# Substitutions in a nanobody designed against CbiX

Target, the cobalamin biosynthesis protein CbiX from Bacillota (possibly a single domain): MKEGIILLGHGSRREEANQEIHQMAKNIQERNPEGLYEVGFLSFGEPNIGDAAKRLIKKGVEKIIVMPMFLVTGNHIKRDIPSRLMMLKTTHPDVVFVLAKHFGPHPGILDIVEDRIKEAQAL

Starting nanobody (VHH): QVQLVEYGGGSVQAGGYLRLSCVASGSINSNYIMGWYRQAPGKERELVASILSNGGANYADSVKGRFTISRDNAKNTVYLQMNSLKPEDTAVYYCAAFHIRNFNYEYWGQGTQVTVSS

The predicted pose of the binder on its target:
Amino acid sequence: MKEGIILLGHGSRREEANQEIHQMAKNIQERNPEGLYEVGFLSFGEPNIGDAAKRLIKKGVEKIIVMPMFLVTGNHIKRDIPSRLMMLKTTHPDVVFVLAKHFGPHPGILDIVEDRIKEAQAL
Amino acid sequence: QVQLVEYGGGSVQAGGYLRLSCVASGSINSNYIMGWYRQAPGKERELVASILSNGGANYADSVKGRFTISRDNAKNTVYLQMNSLKPEDTAVYYCAAFHIRNFNYEYWGQGTQVTVSS
């Protein structure tokens, strides 16, 4: 089953904020050259999650993993993303949609926290 | 196995109200988003409203302010209160449930007719 991944950001009217999500997508694509990655946004920013899904489907993707680029839980995790996926499943019934967990208190995030604190302590 | 059964459809004049209910049997739990879809003759099925087990709800723009979705987890029942009904709301209404982590796990009711006359 051909898989694609949507790295899903909240989205901002300020495109500079959205570029961090795009940069992360570029970086993970470089780590996994054969992977199919798209960026998507819930609110402001391009592409929106629907357009990101369409791009992957045009590439022959049959399973879409949505990765919320969110640190903590909230209304987007609990309400908005599941509702949008319900709508996308209605539009694309032959595609499997899977929602990954957000970052949360993952050990890798804690490593980042410690690194950033250490950098600040050295100032 | 999960079965969904809709109740509460019928005929009503424009401006009226109806309350739909969807009773789930089997193992529907907090890992499912539930909702209502509708399909008018010759049109595609569209999402009307959805609700998570924690009460988080979302609505189609065409029904915001008129329809309210609610969920009673103890009874495994989802409700759709439909107020200020318009002829454009005429459709078969389907209850649906999707697993929030894998939307390939989906369940549908048989549908209930709602008819709104001028």
């Amino acid at each position: 089953m051909k898989e694609g991944i949507i790295l899903l950001g909240h989205g901002s009217r300020r495109e500079e904020a959205n570029q961090e999500i795009h940069q992360m997508a570029k970086n993970i694509q470089e780590r996994n050259p054969e992977g199919l990655y798209e960026v998507g946004f819930l609110s402001f920013g391009e592409p929106n999650i629907g357009d990101a899904a369409k791009r992957l489907i045009k590439k022959g993707v049959e399973k879409i993993i949505v990765m919320p680029m969110f640190l903590v839980t909230g209304n987007h995790i609990k309400r908005d993303i599941p509702s949008r996926l319900m709508m996308l499943k209605t539009t694309h019934p032959d595609v499997v949609f899977v929602l990954a967990k957000h970052f949360g208190p993952h050990p890798g995030i804690l490593d980042i926290v410690e690194d950033r604190i250490k950098e600040a302590q050295a100032l | 196995q999960v079965q969904l059964v809709e109740y509460g459809g019928g005929s009503v004049q424009a401006g009226g109200y109806l309350r739909l209910s969807c009773v789930a049997s089997g193992s529907i739990n907090s890992n499912y988003i539930m909702g209502w879809y509708r399909q008018a003759p010759g049109k595609e099925r569209e999402l009307v409203a959805s609700i998570l087990s924690n009460g988080g709800a979302n609505y189609a723009d065409s029904v915001k302010g008129r329809f309210t979705i609610s969920r009673d987890n103890a009874k495994n029942t989802v409700y759709l209160q439909m107020n200020s009904l318009k002829p454009e709301d005429t459709a078969v209404y389907y209850c649906a449930a999707f697993h929030i982590r894998n939307f390939n796990y989906e369940y549908w009711g048989q549908g209930t007719q709602v008819t709104v006359s001028s």

The site comprised a helical stretch of the target from Lys78 to Thr90, the strand from Val96 to Leu99 and the following loop. Binder CDR1, CDR2 and framework residues lay against the helix, while CDR3 also paired with the strand. Numbering is sequential along each chain and follows no antibody scheme.

All structures and binding effects were computed by predicting complexes and assessing their interfaces; none was measured. Each step made one binder substitution in the parent sequence, the best design up to that point.

## Step 1: L52W

Leu52 in CDR2 rested against target Arg79 and Pro82. Replacing it with tryptophan was predicted to be neutral, and the parent was kept. Trp52 contacted target Lys78 instead, so the larger ring apparently traded contacts without net gain.

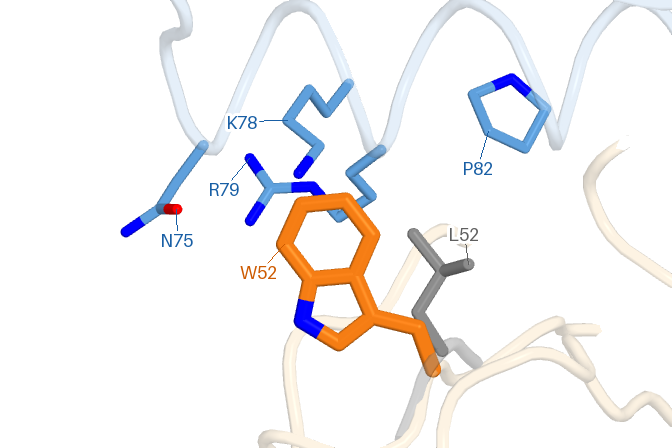
L52W near target Lys78, Arg79 and Pro82, with the old side chain in gray, the new one in orange and target residues in blue. Dashes in these pictures mark polar contacts in a single prediction; a bond that most other predictions lack is treated as absent in the text.

## Step 2: G56F

Gly56 in CDR2 only grazed target Arg79. With phenylalanine here, predicted binding was much stronger, and the variant became the parent. Phe56 lay against Arg79 and binder Ile100 reached target Pro82, although hydrogen bonds from binder Tyr37 to the target Met86 backbone and from binder Ser50 to target Ser83 were lost. An aromatic ring can stack on arginine, and this probably gave Arg79 a partner that glycine could not supply.

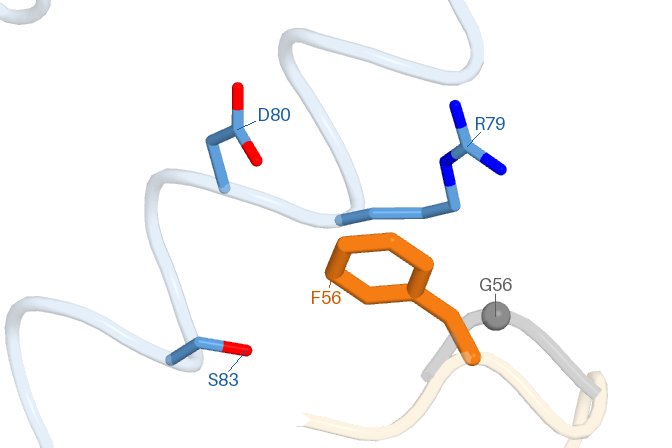
G56F with target Arg79, Asp80 and Ser83.

## Step 3: L52T

Leu52, which now touched only target Arg79, was changed to threonine. The variant was a better predicted binder and was carried forward. Thr52 merely brushed target Lys78, Arg79 and Ser83, while binder Ile33 regained a contact with target Pro82 lost in step 2. The smaller side chain may have let its neighbors settle on the helix, though the contacts did not clearly explain the gain.

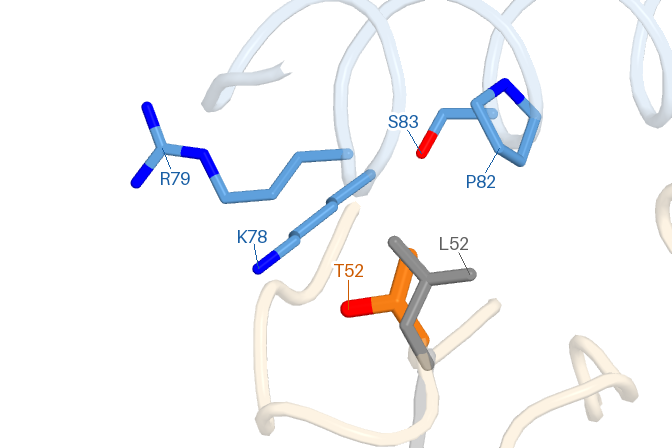
L52T with target Lys78, Arg79, Pro82 and Ser83.

## Step 4: R101K

Binder Arg101 in CDR3 paired its backbone with target Leu99, made a further hydrogen bond to that residue's backbone and lay against target Lys101. Lysine in its place came out behind in the prediction and was dropped. Only the backbone pairing survived. Since the charge was unchanged, the reach and hydrogen bonding of arginine's guanidinium group probably mattered.

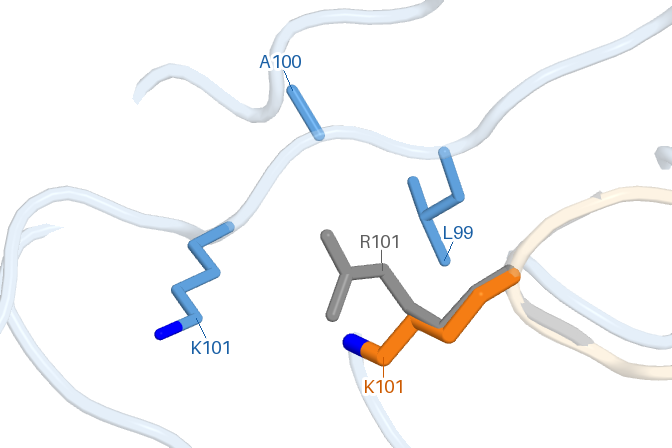
R101K with target Leu99, Ala100 and Lys101.

## Step 5: F103W

Phe103 in CDR3 nestled among target Pro82, Leu85, Met86 and Lys89 and paired its backbone with target Phe97. The tryptophan variant was predicted to bind far worse and was discarded. Trp103 kept these contacts and added packing against Phe97, and binder Glu106 formed a salt bridge with target Lys89. The contacts therefore did not explain the loss; the larger ring may have fitted poorly between helix and strand.

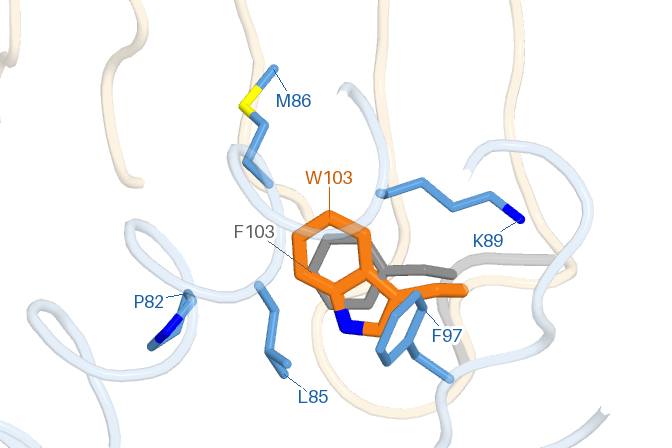
F103W with target Pro82, Leu85, Met86, Lys89 and Phe97.

## Step 6: F103L

The same Phe103, wedged between the target helix and strand, was replaced by leucine. This was predicted to be deleterious, so phenylalanine stayed. Leu103 touched target Leu85, Met86, Lys89 and Phe97 but no longer reached Pro82. Together with step 5, this suggested a pocket matched in size and shape to a phenyl ring.

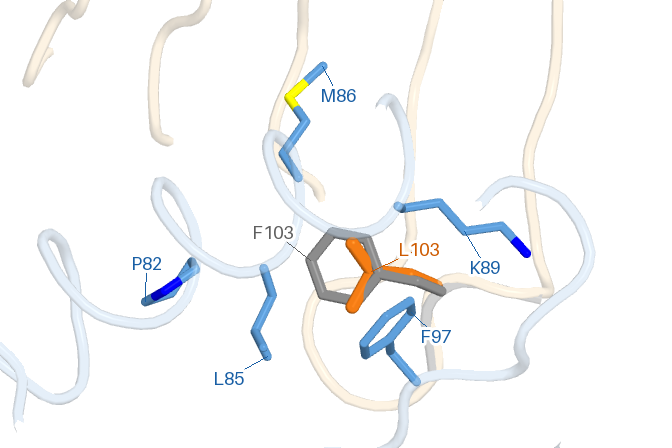
F103L with target Pro82, Leu85, Met86, Lys89 and Phe97.

## Step 7: N54D

Asn54 in CDR2 made only glancing contact with target Lys78 and Arg79. The aspartate variant came out ahead in the prediction and became the parent. Asp54 lay against Arg79 and formed a salt bridge with it. The two side chains are almost the same size, so the gain probably came from placing a negative charge at this basic end of the helix.

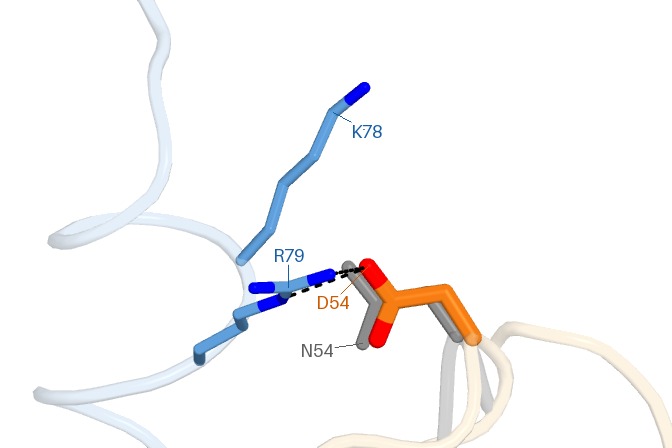
N54D with target Lys78 and Arg79.

## Step 8: R101M

Binder Arg101, still hydrogen-bonded to target Leu99 and touching target Lys101, was changed to methionine. Predicted binding was weaker, and arginine was retained. Met101 kept the backbone pairing and leaned on Leu99 but, like lysine, lost the additional hydrogen bond and the Lys101 contact. A long nonpolar chain seemed unable to replace the guanidinium group.

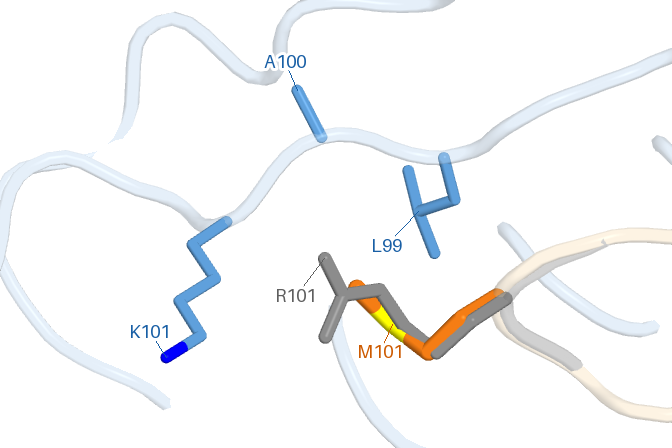
R101M with target Leu99, Ala100 and Lys101.

## Step 9: N104D

Asn104 in CDR3 lay against target Val96. Aspartate here left predicted binding essentially unchanged and was not adopted. Asp104 kept the Val96 contact and added a salt bridge to target Lys89. The new ion pair may only have repaid the cost of stripping water from the charges.

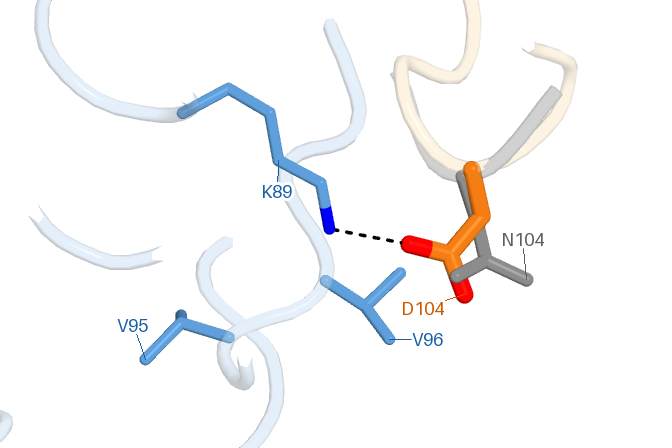
N104D with target Lys89, Val95 and Val96.

## Step 10: D54W

Asp54, the salt-bridge partner of target Arg79, was replaced by tryptophan. The result was a much poorer predicted binder, and the parent stood. Trp54 touched target Lys78 instead, and binder framework residue Leu47 lost contact with target Met87. Removing the charge probably contributed, and the added bulk may also have shifted the binder on the helix.

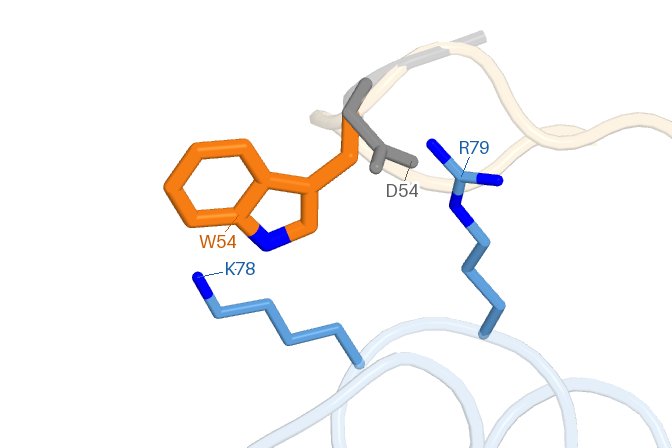
D54W with target Lys78 and Arg79.

## Step 11: Y105K

Tyr105 in CDR3 had no consistent contact with the target. A lysine substitution was predicted to be neutral and was not kept. Lys105 also stayed clear of the target, which probably explained the tolerance. Nearby changes apparently balanced out: binder Asn104 gained a hydrogen bond to target Lys89, while binder Asn102 lost contact with target Val98.

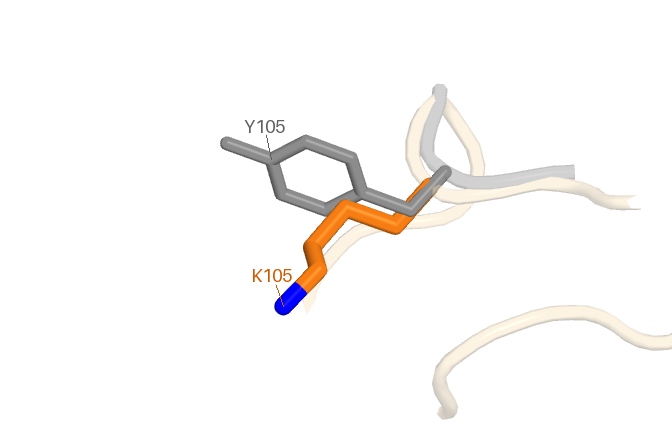
Y105K, with no target residue close enough to be drawn.

## Step 12: F56D

Phe56, which lay against target Arg79, was changed to aspartate. The variant came out level in the prediction, so the parent was unchanged. Asp56 still touched Arg79, binder Asn58 gained a hydrogen bond to that arginine, and the Tyr37 and Ser50 hydrogen bonds lost in step 2 returned. Binder Asp54, however, lost its salt bridge. This polar arrangement seemed to compensate for the ring, implying that an aromatic residue was not the only option here.

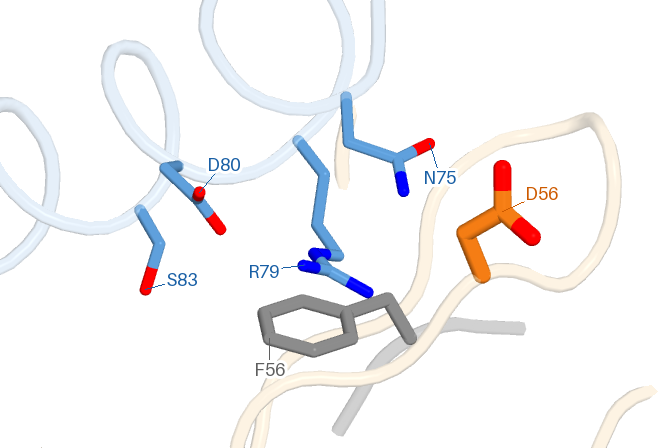
F56D with target Arg79, Asp80 and Ser83.

## Step 13: F98A

Binder Phe98 in CDR3 covered target Met86 and Lys89. Truncation to alanine was predicted to be strongly deleterious and was rejected. The complex could not be modelled with confidence, so no new contacts could be assigned. The ring was probably a central part of the hydrophobic cluster around Met86, and it may also have supported the shape of CDR3.

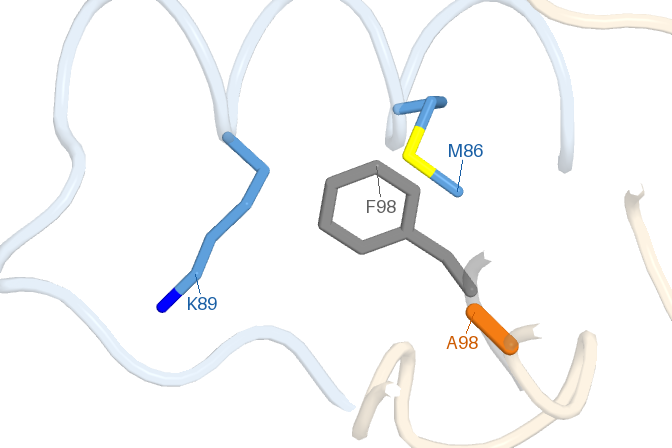
F98A with target Met86 and Lys89.

## Step 14: N31S

Asn31 in CDR1 made no lasting contact with the target. The serine variant was predicted to bind about as well and was not carried forward. Ser31 likewise stayed out of the interface, as expected for an exchange of small polar residues away from the site.

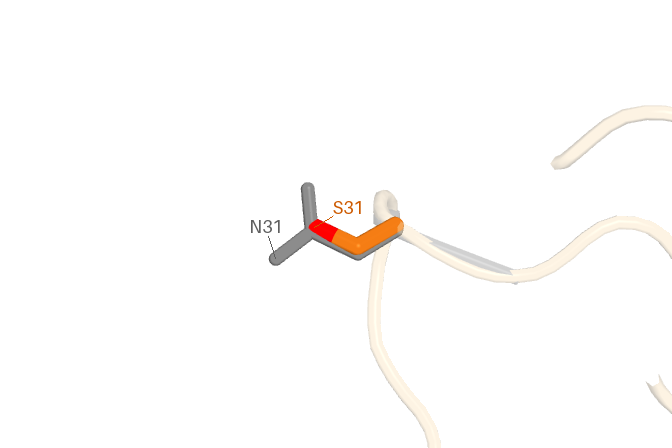
N31S, with no target residue near enough to be drawn.

## Step 15: I100V

Binder Ile100 in CDR3 touched target Pro82. Shortening it to valine made no appreciable difference to predicted binding, and isoleucine remained. Val100 preserved the contact, suggesting that either branched hydrophobic side chain was sufficient.

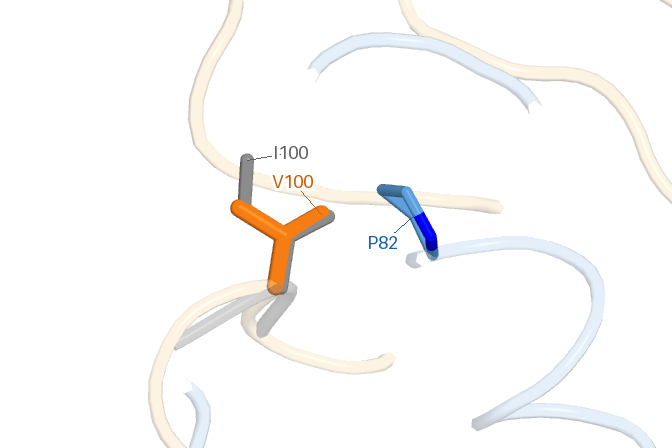
I100V with target Pro82.

## Step 16: F56N

Phe56, the ring against target Arg79, was replaced by asparagine. The variant came out far behind in the prediction and was set aside. Asn56 still touched Arg79, so the contacts alone did not explain the loss. Across the variants at this position, Arg79 appeared to favor an aromatic face or a negative charge, and neither glycine nor asparagine offered one.

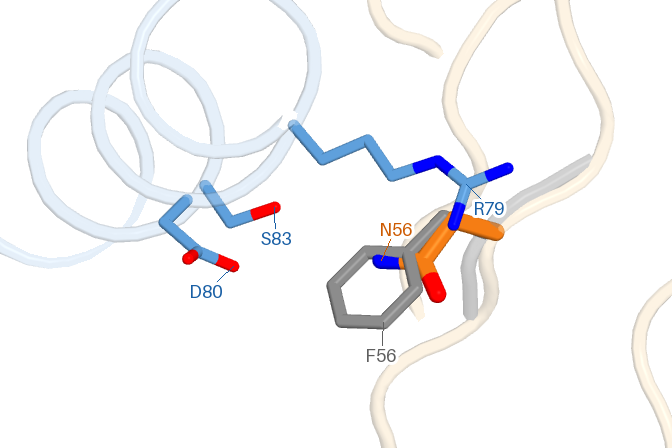
F56N with target Arg79, Asp80 and Ser83.

## Step 17: I33Y

Ile33 in CDR1 sat against target Pro82, Ser83 and Met86. With tyrosine here, predicted binding was much weaker, and the parent was retained. Tyr33 touched only Pro82, binder Asp54 lost its salt bridge to target Arg79, and binder Ile100 lost contact with Pro82. New hydrogen bonds elsewhere did not compensate. The longer, rigid side chain probably disturbed the close fit on the helix.

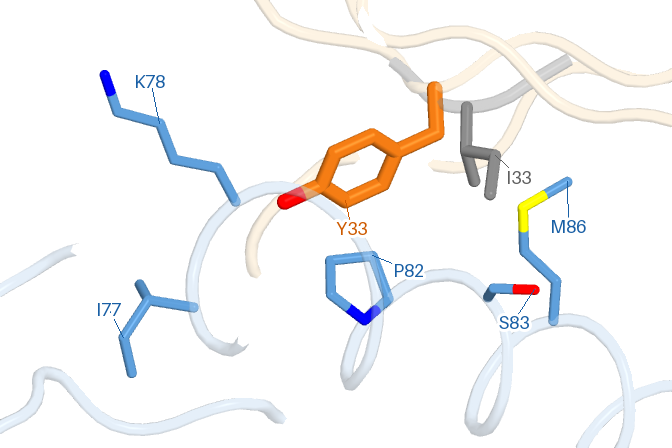
I33Y with target Lys78, Pro82, Ser83 and Met86.

## Final design

The best design carried G56F, L52T and N54D, all in CDR2. It was a far better predicted binder than the starting nanobody, and its interface was modelled with confidence. Thr52, Asp54 and Phe56 all contacted target Arg79 in that model.

Final sequence: QVQLVEYGGGSVQAGGYLRLSCVASGSINSNYIMGWYRQAPGKERELVASITSDGFANYADSVKGRFTISRDNAKNTVYLQMNSLKPEDTAVYYCAAFHIRNFNYEYWGQGTQVTVSS

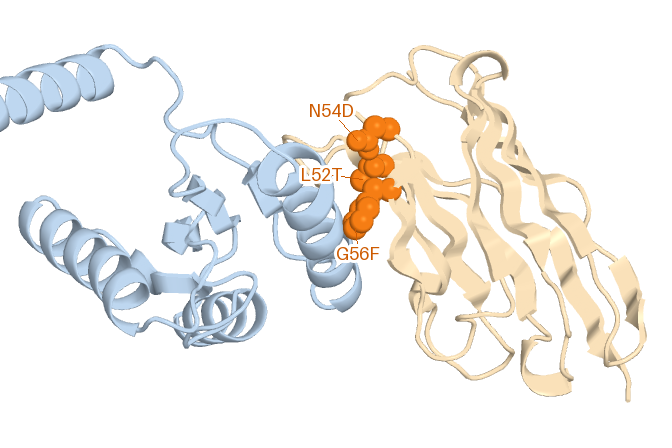
The whole final complex, with the target in pale blue, the binder in pale orange and side chains that differ from the start as orange spheres.

## What the target favored

The predictions favored a closely fitted hydrophobic core around target Pro82, Leu85 and Met86, with compact isoleucine at binder position 33 and phenylalanine at positions 98 and 103. Isoleucine or valine served at binder position 100. Framework residues Tyr37 and Leu47 also covered Met86 but were not varied.

Around target Arg79, the predictions favored threonine at binder position 52, aspartate at 54 and phenylalanine at 56, where aspartate was a comparable alternative. Along the target strand, CDR3 paired its backbone with Phe97 and Leu99, and arginine was preferred to lysine or methionine at binder position 101.

The changes to avoid, according to the predictions, were added bulk at binder positions 33, 54 and 103, smaller side chains at 98 and 103, and glycine or asparagine at 56. The substitutions tried at 31, 104 and 105 brought no predicted gain, and extra contacts, even salt bridges, did not by themselves make a better predicted binder.